A binder for the UbiC transcription regulator-associated domain-containing protein from Corallococcus sicarius faced a mixed chemical problem. The site combined hydrophobic side chains on β-strands and loops with several arginines, so nonpolar surface had to be covered without leaving charged groups stranded.

Target sequence: MWNAWVETWSGVALASGQERTQTMRIRHPNGPLEQRSTLRHRGAVPGTPGAVRLEWETALEGASYRQVVARSRELRCNTALVRNASDPCATEVLESASSVTTVELLTEPDTLRPLSVRTVRTEAFTVKGQPPVLQREARSFDFEWPRKAKRTTPR

Starting helical minibinder, the first reference: MDIYELIEKLQKYADEKLEGKGLSEILQEFADVIFDEENENAAEDLQDIMIEYGDFAEEYYDDLDAEIKEDLIFLIMEAFSAAFSR

Predicted starting complex, target first:
Amino acid sequence: MWNAWVETWSGVALASGQERTQTMRIRHPNGPLEQRSTLRHRGAVPGTPGAVRLEWETALEGASYRQVVARSRELRCNTALVRNASDPCATEVLESASSVTTVELLTEPDTLRPLSVRTVRTEAFTVKGQPPVLQREARSFDFEWPRKAKRTTPR
Amino acid sequence: MDIYELIEKLQKYADEKLEGKGLSEILQEFADVIFDEENENAAEDLQDIMIEYGDFAEEYYDDLDAEIKEDLIFLIMEAFSAAFSR
Repeated sequence: MWNAWVETWSGVALASGQERTQTMRIRHPNGPLEQRSTLRHRGAVPGTPGAVRLEWETALEGASYRQVVARSRELRCNTALVRNASDPCATEVLESASSVTTVELLTEPDTLRPLSVRTVRTEAFTVKGQPPVLQREARSFDFEWPRKAKRTTPR
Repeated sequence: MDIYELIEKLQKYADEKLEGKGLSEILQEFADVIFDEENENAAEDLQDIMIEYGDFAEEYYDDLDAEIKEDLIFLIMEAFSAAFSR
């Protein structure tokens, strides 16, 4: 069952401490985006013998992301101005924006199953004349796997 | 690379090389996790999909081209990113 999961990962020729980066295009209603994606092998997990840690980082940043975010903010502002023509959103200038999501996988190579996933999404933006805003959301999930049926195989 | 192009490439491979082996359906389920932004159960769905993938891969993994194995890793990790970043 999960031998193929480890073989899938071994098809990525990563040693502990190594990484591989690629750029992917993401379609978004507010414009084209480029996502930088990095796979990292973080090595053994202290305190969990036989487990390894893999990290997947996806980053949206730079001028293309700022333009997509600015468009989204403009659309929200247009709605707000219908309700209140004096809404201060009309004078806001977005100076920077970024969104970075990191997925951390803990897995046991001998069982070939993910043990847990931790996801952190960090969004940052700066509006001219305002303090920078940093928003961080984290989620985690512990995987429950049925035991292999070999122990219960009928005879 | 475009995520839509990645999925299209994998679907073509499934149809041409592994027709009827369940890969095309598994790929569609990964795509549904990636693109359905309103699915509150995406994490549980993904766990079920990984069981299905594991069963497929146990039988057919060695038949996959190396490039396809790498493409599957990226697709799977994008599905995890989508499911757990909402």

All structures and changes in binding described here were computed, and none was checked by experiment. Each variant was built on and compared with the reference, the best design up to that point. Residues belong to the binder unless assigned to the target.

## Variant 1: Tyr53Gln/Ile73Tyr

Tyr53 in helix 3 had no stable target contact, while Ile73 in helix 4 lay against target Trp9. The modelled interface deteriorated. No reliable binding pose emerged, leaving it unclear whether the lost ring at 53 or the added bulk at 73 mattered.

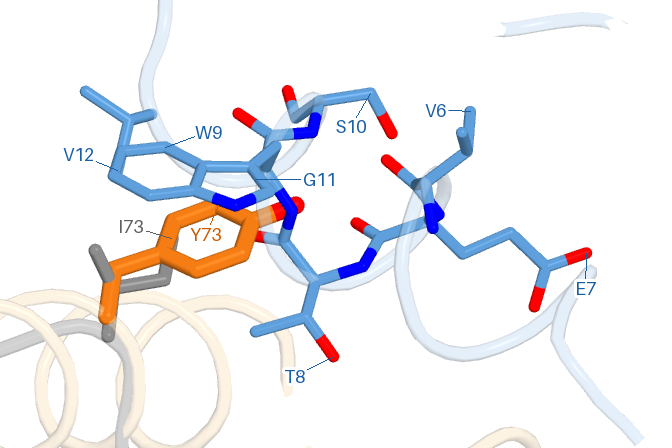
Ile73Tyr overlaid on the earlier pose near target Trp9 and Val12, with the old side chain gray, the new one orange and target residues blue. Dashes in these pictures mark polar contacts in a single prediction; the text follows the consensus of the predictions, so the two can differ.

## Variant 2: Asp2Glu/Phe84Tyr

Asp2 formed a salt bridge with target Arg27, and Phe84 in helix 4 rested on target Thr119 and Phe141. The modelled interface held roughly level, and the reference stayed. In a shifted pose, Glu2 had no lasting contact, while Tyr84 met target Thr119 and Arg139 and made a backbone hydrogen bond with target Arg121. Gains and losses may have cancelled.

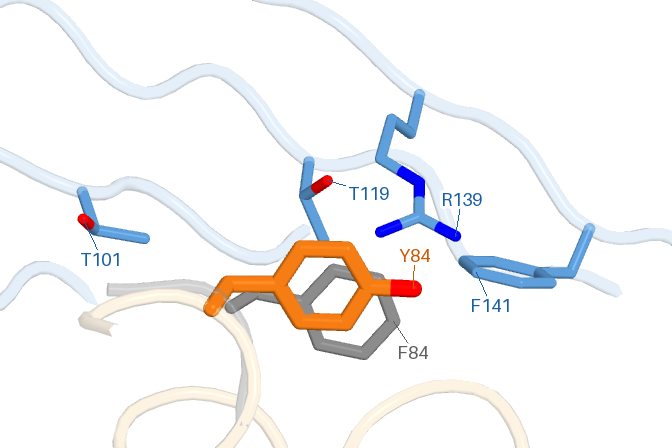
Phe84Tyr near target Thr119, Arg139 and Phe141, with the old binder overlaid on the new pose.

## Variant 3: Tyr4Glu/Asp62Ser

Tyr4 in helix 1 leaned on target Arg27; Asp62 in helix 3 had no regular partner. The modelled interface improved, making this the reference. Glu4 kept the packing and added a salt bridge to that arginine, while Ser62 remained free. As the pose shifted, Ala57, Ile73 and Met77 reached target Thr111, Leu39 and Leu54, respectively. Charge pairing was a plausible cause, though neither mutation was tested alone.

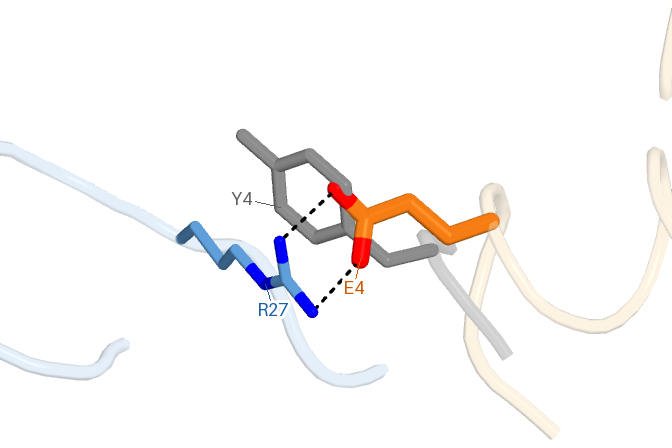
Tyr4Glu beside target Arg27.

## Variant 4: Asp2Leu/Tyr61Leu

Asp2 now touched target Arg25, and Tyr61 in helix 3 covered the target loop of Asp110, Thr111 and Leu112. The modelled interface deteriorated sharply. The binder moved, Leu2 only grazed target Arg27, Leu61 found no steady partner, and the Glu4 salt bridge broke. Leucine may have been too small to span the loop as the ring had.

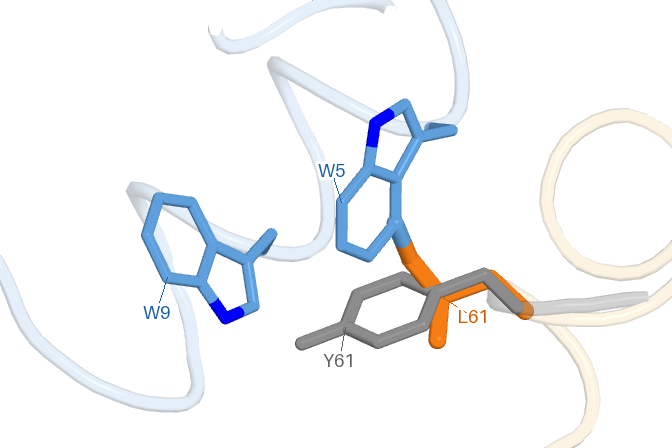
Tyr61Leu with target Trp5 and Trp9, the old binder overlaid on the new pose.

## Variant 5: Glu4Tyr/Phe84Leu

Glu4 paired with target Arg27, while Phe84 spanned target Val117, Thr119 and Phe141. This combination made the modelled interface deteriorate. The restored Tyr4 held no contact, and Leu84 kept the latter two partners but lost the valine. Both the missing charge and the smaller side chain could have contributed.

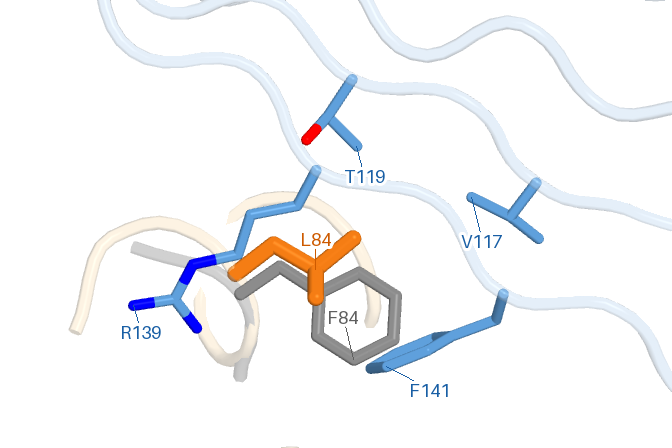
Phe84Leu among target Val117, Thr119, Arg139 and Phe141.

## Variant 6: Met50Ile/Phe80Met

Met50 in helix 3 sat against target Pro114 and Phe143; Phe80 in helix 4 contacted target Val103, Val117 and Phe143. A large deterioration of the modelled interface followed. Ile50 kept both partners and added target Trp145, but Met80 merely brushed the surface. The pose changed, and Tyr53, Ala57 and Tyr61 lost contacts with target Asp110 or Thr111. Removing the ring may have unseated the hydrophobic patch, although branching at 50 could also have interfered.

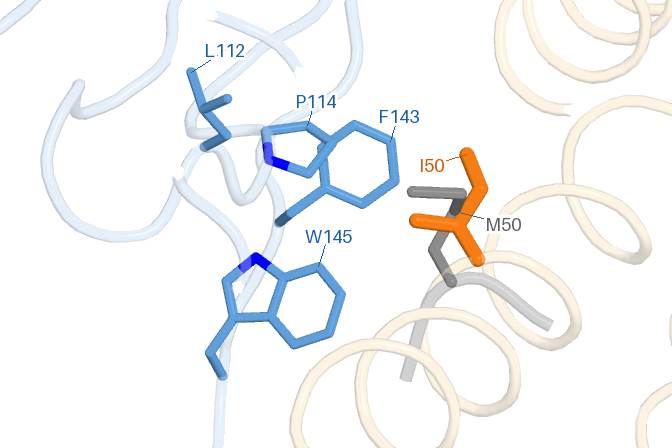
Met50Ile near target Pro114, Phe143 and Trp145.

## Variant 7: Met50Ile/Glu70Lys

Met50, on target Pro114 and Phe143, changed together with Glu70, which touched target Val12 from helix 4. The modelled interface deteriorated severely, and no dependable pose was found. Ile50 was shared with the previous variant, but the charge reversal was another possible cause.

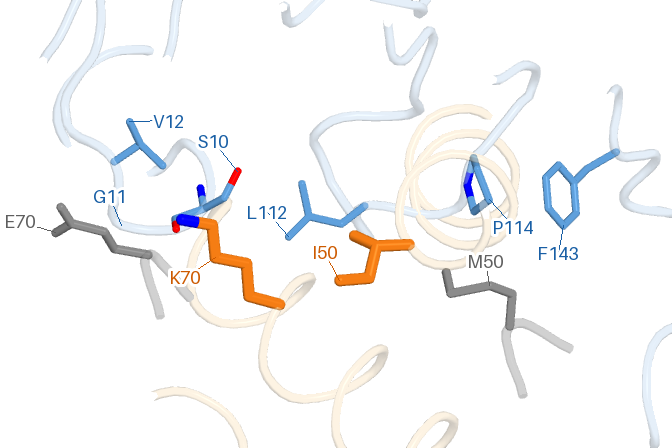
Met50Ile/Glu70Lys overlaid on the earlier pose near target Val12, Pro114 and Phe143.

## Variant 8: Met50Tyr/Arg86Tyr

Tyrosines replaced Met50, on the same nonpolar patch, and the terminal Arg86, which made a backbone hydrogen bond with target Arg139. The modelled interface deteriorated greatly. With the binder's placement uncertain, contacts offered no explanation; a rigid ring may have fitted poorly where flexible methionine had been.

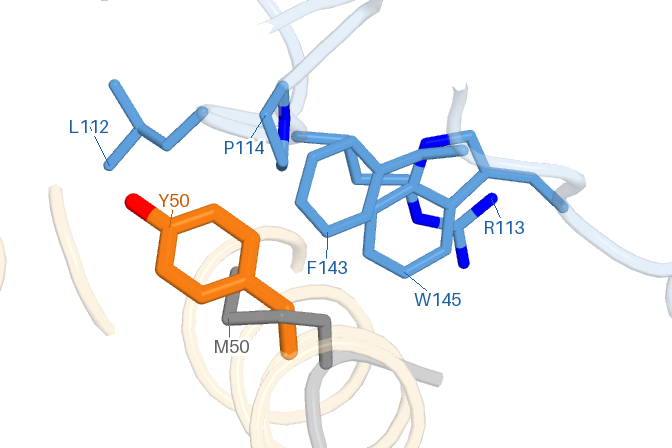
Met50Tyr near target Pro114, Phe143 and Trp145.

## Variant 9: Phe74Ile/Phe84Leu

Within helix 4, Phe74 lay on target Leu39 and Trp56, and Phe84 on target Val117, Thr119 and Phe141. Here the modelled interface deteriorated. Ile74 lost target Leu39 and Leu84 lost target Val117. Leu84 gained a backbone hydrogen bond with target Arg139, but Ser85 gave up one with target Arg121. The smaller aliphatic groups probably covered the sheet less fully.

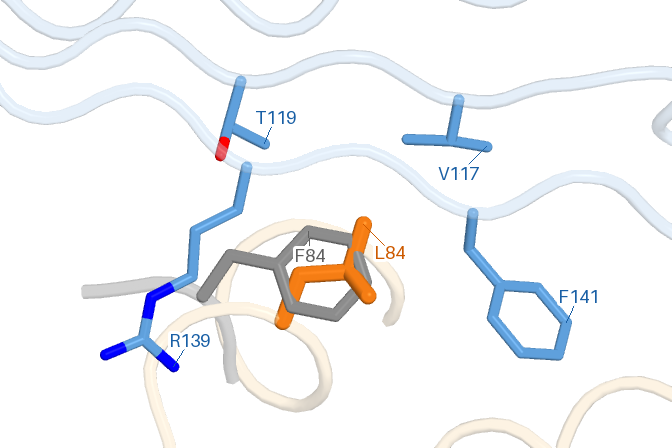
Phe84Leu beside target Val117, Thr119, Arg139 and Phe141.

## Variant 10: Gly54Ser

Gly54 in helix 3 made only glancing contact with target Arg113 and Trp145. This single mutation caused the modelled interface to deteriorate markedly. Ser54 hydrogen-bonded to target Arg113 and Ile51 reached target Trp145, yet the pose shifted, costing the Glu4 salt bridge and the packing of Ile73 and Met77 on target Leu39 and Leu54. Glycine probably allowed a close approach that even serine obstructed.

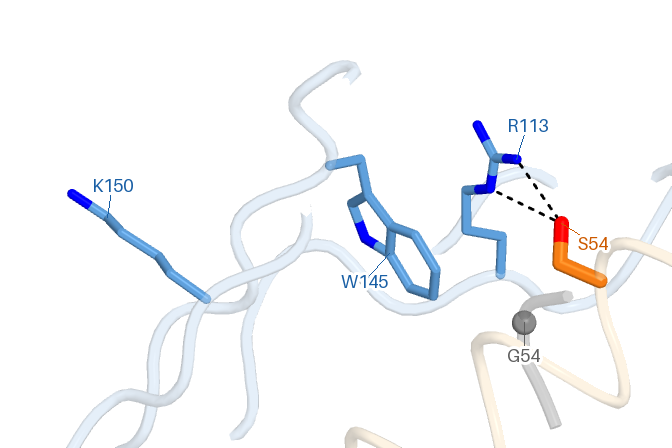
Gly54Ser near target Arg113, Trp145 and Lys150.

## Variant 11: Met1Lys/Ala57Phe

Met1 lightly touched target Met24, and Ala57 in helix 3 rested on target Thr111. The modelled interface deteriorated steeply, with no trustworthy pose. Lysine near the target's arginines or an oversized ring against its loop might have been responsible.

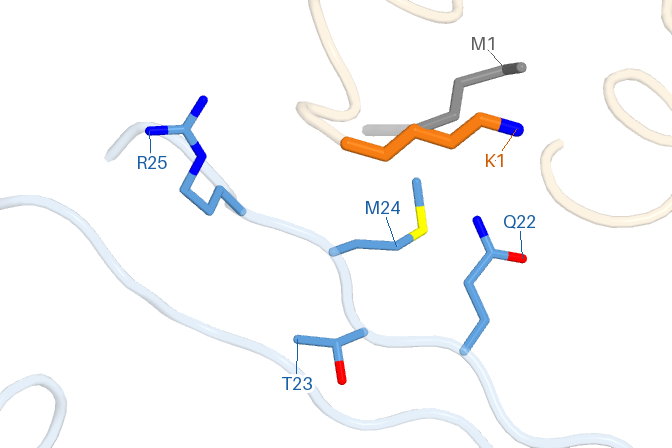
Met1Lys beside target Gln22, Thr23, Met24 and Arg25.

## Variant 12: Glu5Arg/Met50Gln

Glu5 in helix 1 had no persistent contact, whereas Met50 packed against target Pro114 and Phe143. The modelled interface deteriorated heavily. No convincing pose remained to inspect, but a polar amide would be expected to suit that nonpolar patch poorly, and the charge reversal could have added to the loss.

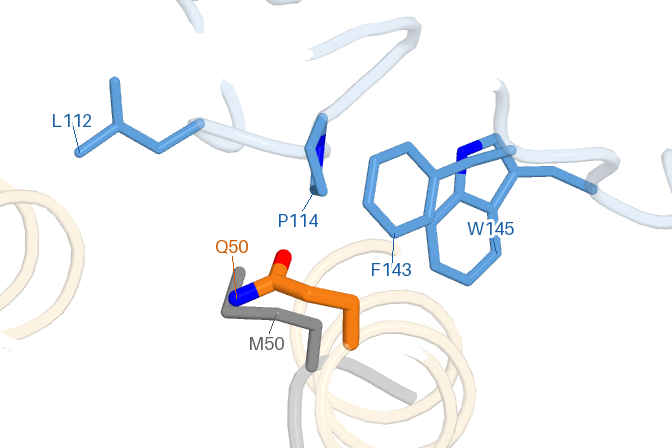
Met50Gln near target Leu112, Pro114 and Phe143.

## Variant 13: Glu37Tyr/Ala57Leu

Glu37, in a loop, had no steady partner, and Ala57 touched target Thr111. The modelled interface improved, and both mutations entered the reference. Tyr37 hydrogen-bonded to the backbone of target Arg27 and lay on target His28 and Pro29, while Leu57 met target Leu112 and Arg113. Met1 gained backbone-to-backbone hydrogen bonds with target Thr23 and Arg25, and Glu78 bonded to target Trp56. Wider coverage probably outweighed Tyr53's lost contacts with target Thr111 and Leu112, though the two mutations' shares were unresolved.

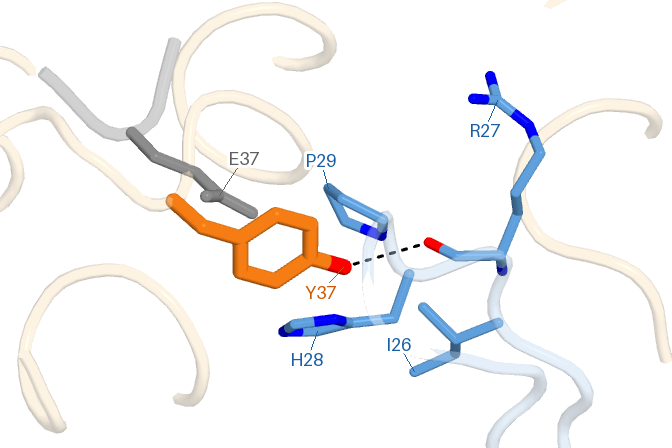
Glu37Tyr near target Arg27, His28 and Pro29.

## Variant 14: Phe35Tyr

Phe35 in helix 2 skimmed target Ile26 and Arg27. With one hydroxyl added, the modelled interface deteriorated sharply. Tyr35 only grazed the arginine, and in the altered pose Phe74, Ile76 and Met77 lost target Leu39, Leu112 and Val103, respectively. The hydroxyl may have lacked room or a partner, displacing the binder.

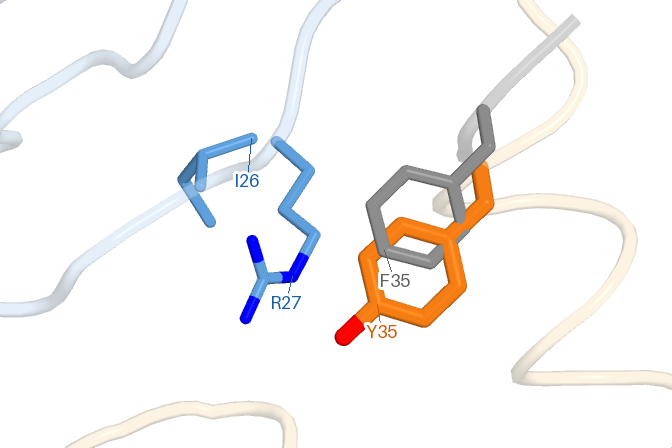
Phe35Tyr beside target Ile26 and Arg27.

## Variant 15: Glu58Leu/Lys69Ile

Glu58 in helix 3 formed a salt bridge with target Arg113, and Lys69 in helix 4 touched target Gly11. The modelled interface deteriorated badly, and the binder could not be placed with confidence. Leucine could not pair with the arginine's charge, a likely cost, although Ile69 may also have mattered.

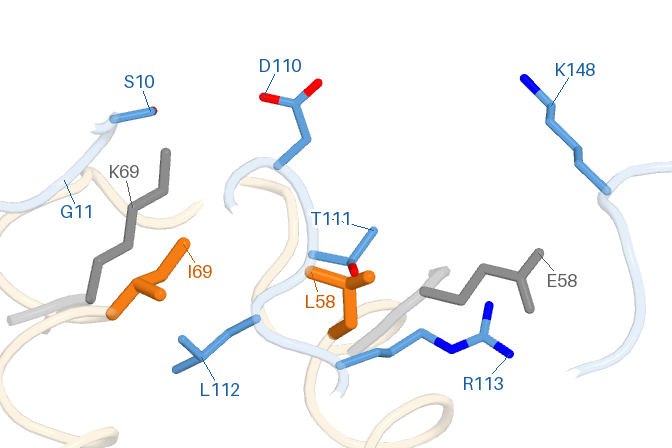
Glu58Leu/Lys69Ile overlaid on the earlier pose near target Gly11 and Arg113.

## Variant 16: Glu4Asp

Glu4 both packed against target Arg27 and paired with its charge. Shortening it improved the modelled interface, giving a new reference. Asp4 made the same contacts, so these did not explain the gain; a less flexible side chain may have been cheaper to hold in place.

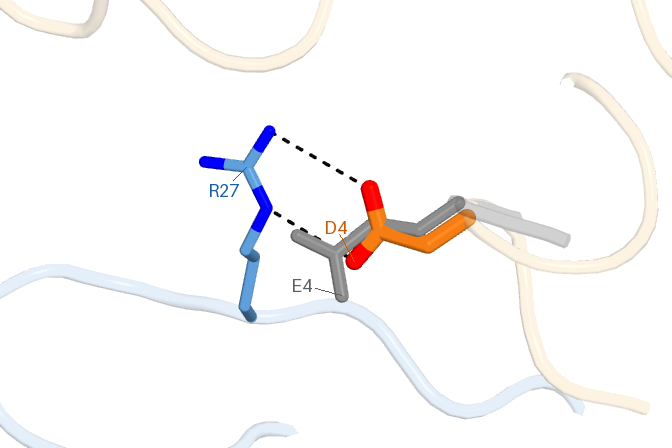
Glu4Asp beside target Arg27.

## What the predictions favor

Variant 16 was the best design, carrying Tyr4Asp/Glu37Tyr/Ala57Leu/Asp62Ser relative to the start. Its modelled interface was far better than the original and was predicted with confidence.

Final sequence: MDIDELIEKLQKYADEKLEGKGLSEILQEFADVIFDYENENAAEDLQDIMIEYGDFLEEYYSDLDAEIKEDLIFLIMEAFSAAFSR

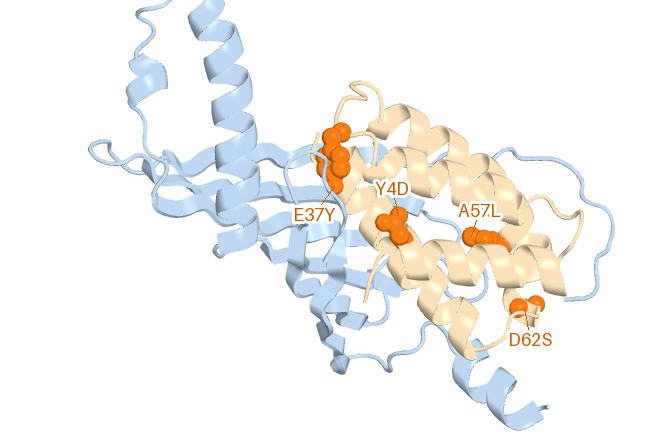
The final complex, with the target pale blue, the binder pale orange and side chains differing from the start as orange spheres.

The predictions favored a hydrophobic centre, with Ile73, Phe74, Met77, Phe80 and Phe84 covering the target's sheet around Leu39, Trp56, Val103 and Val117. Beside it, they favored flexible, nonpolar Met50 on target Pro114 and Phe143, and Leu57 and aromatic Tyr61 on the target's Asp110 to Leu112 loop. Most of this evidence came from paired mutations, and Met77 was never varied.

At the rim, acids suited the target's arginines: Asp4, in preference to glutamate, at Arg27, and Glu58 at Arg113. Tyr37 and the backbone of Met1 and Ile3 engaged the target's Thr23 to Pro29 stretch.

The clearest changes to avoid were serine in place of Gly54 and a hydroxyl on Phe35, each very costly alone in the models. Replacing Met50, trading interface rings for aliphatic groups and turning acids into bases were also disfavored, though only in combination with other mutations.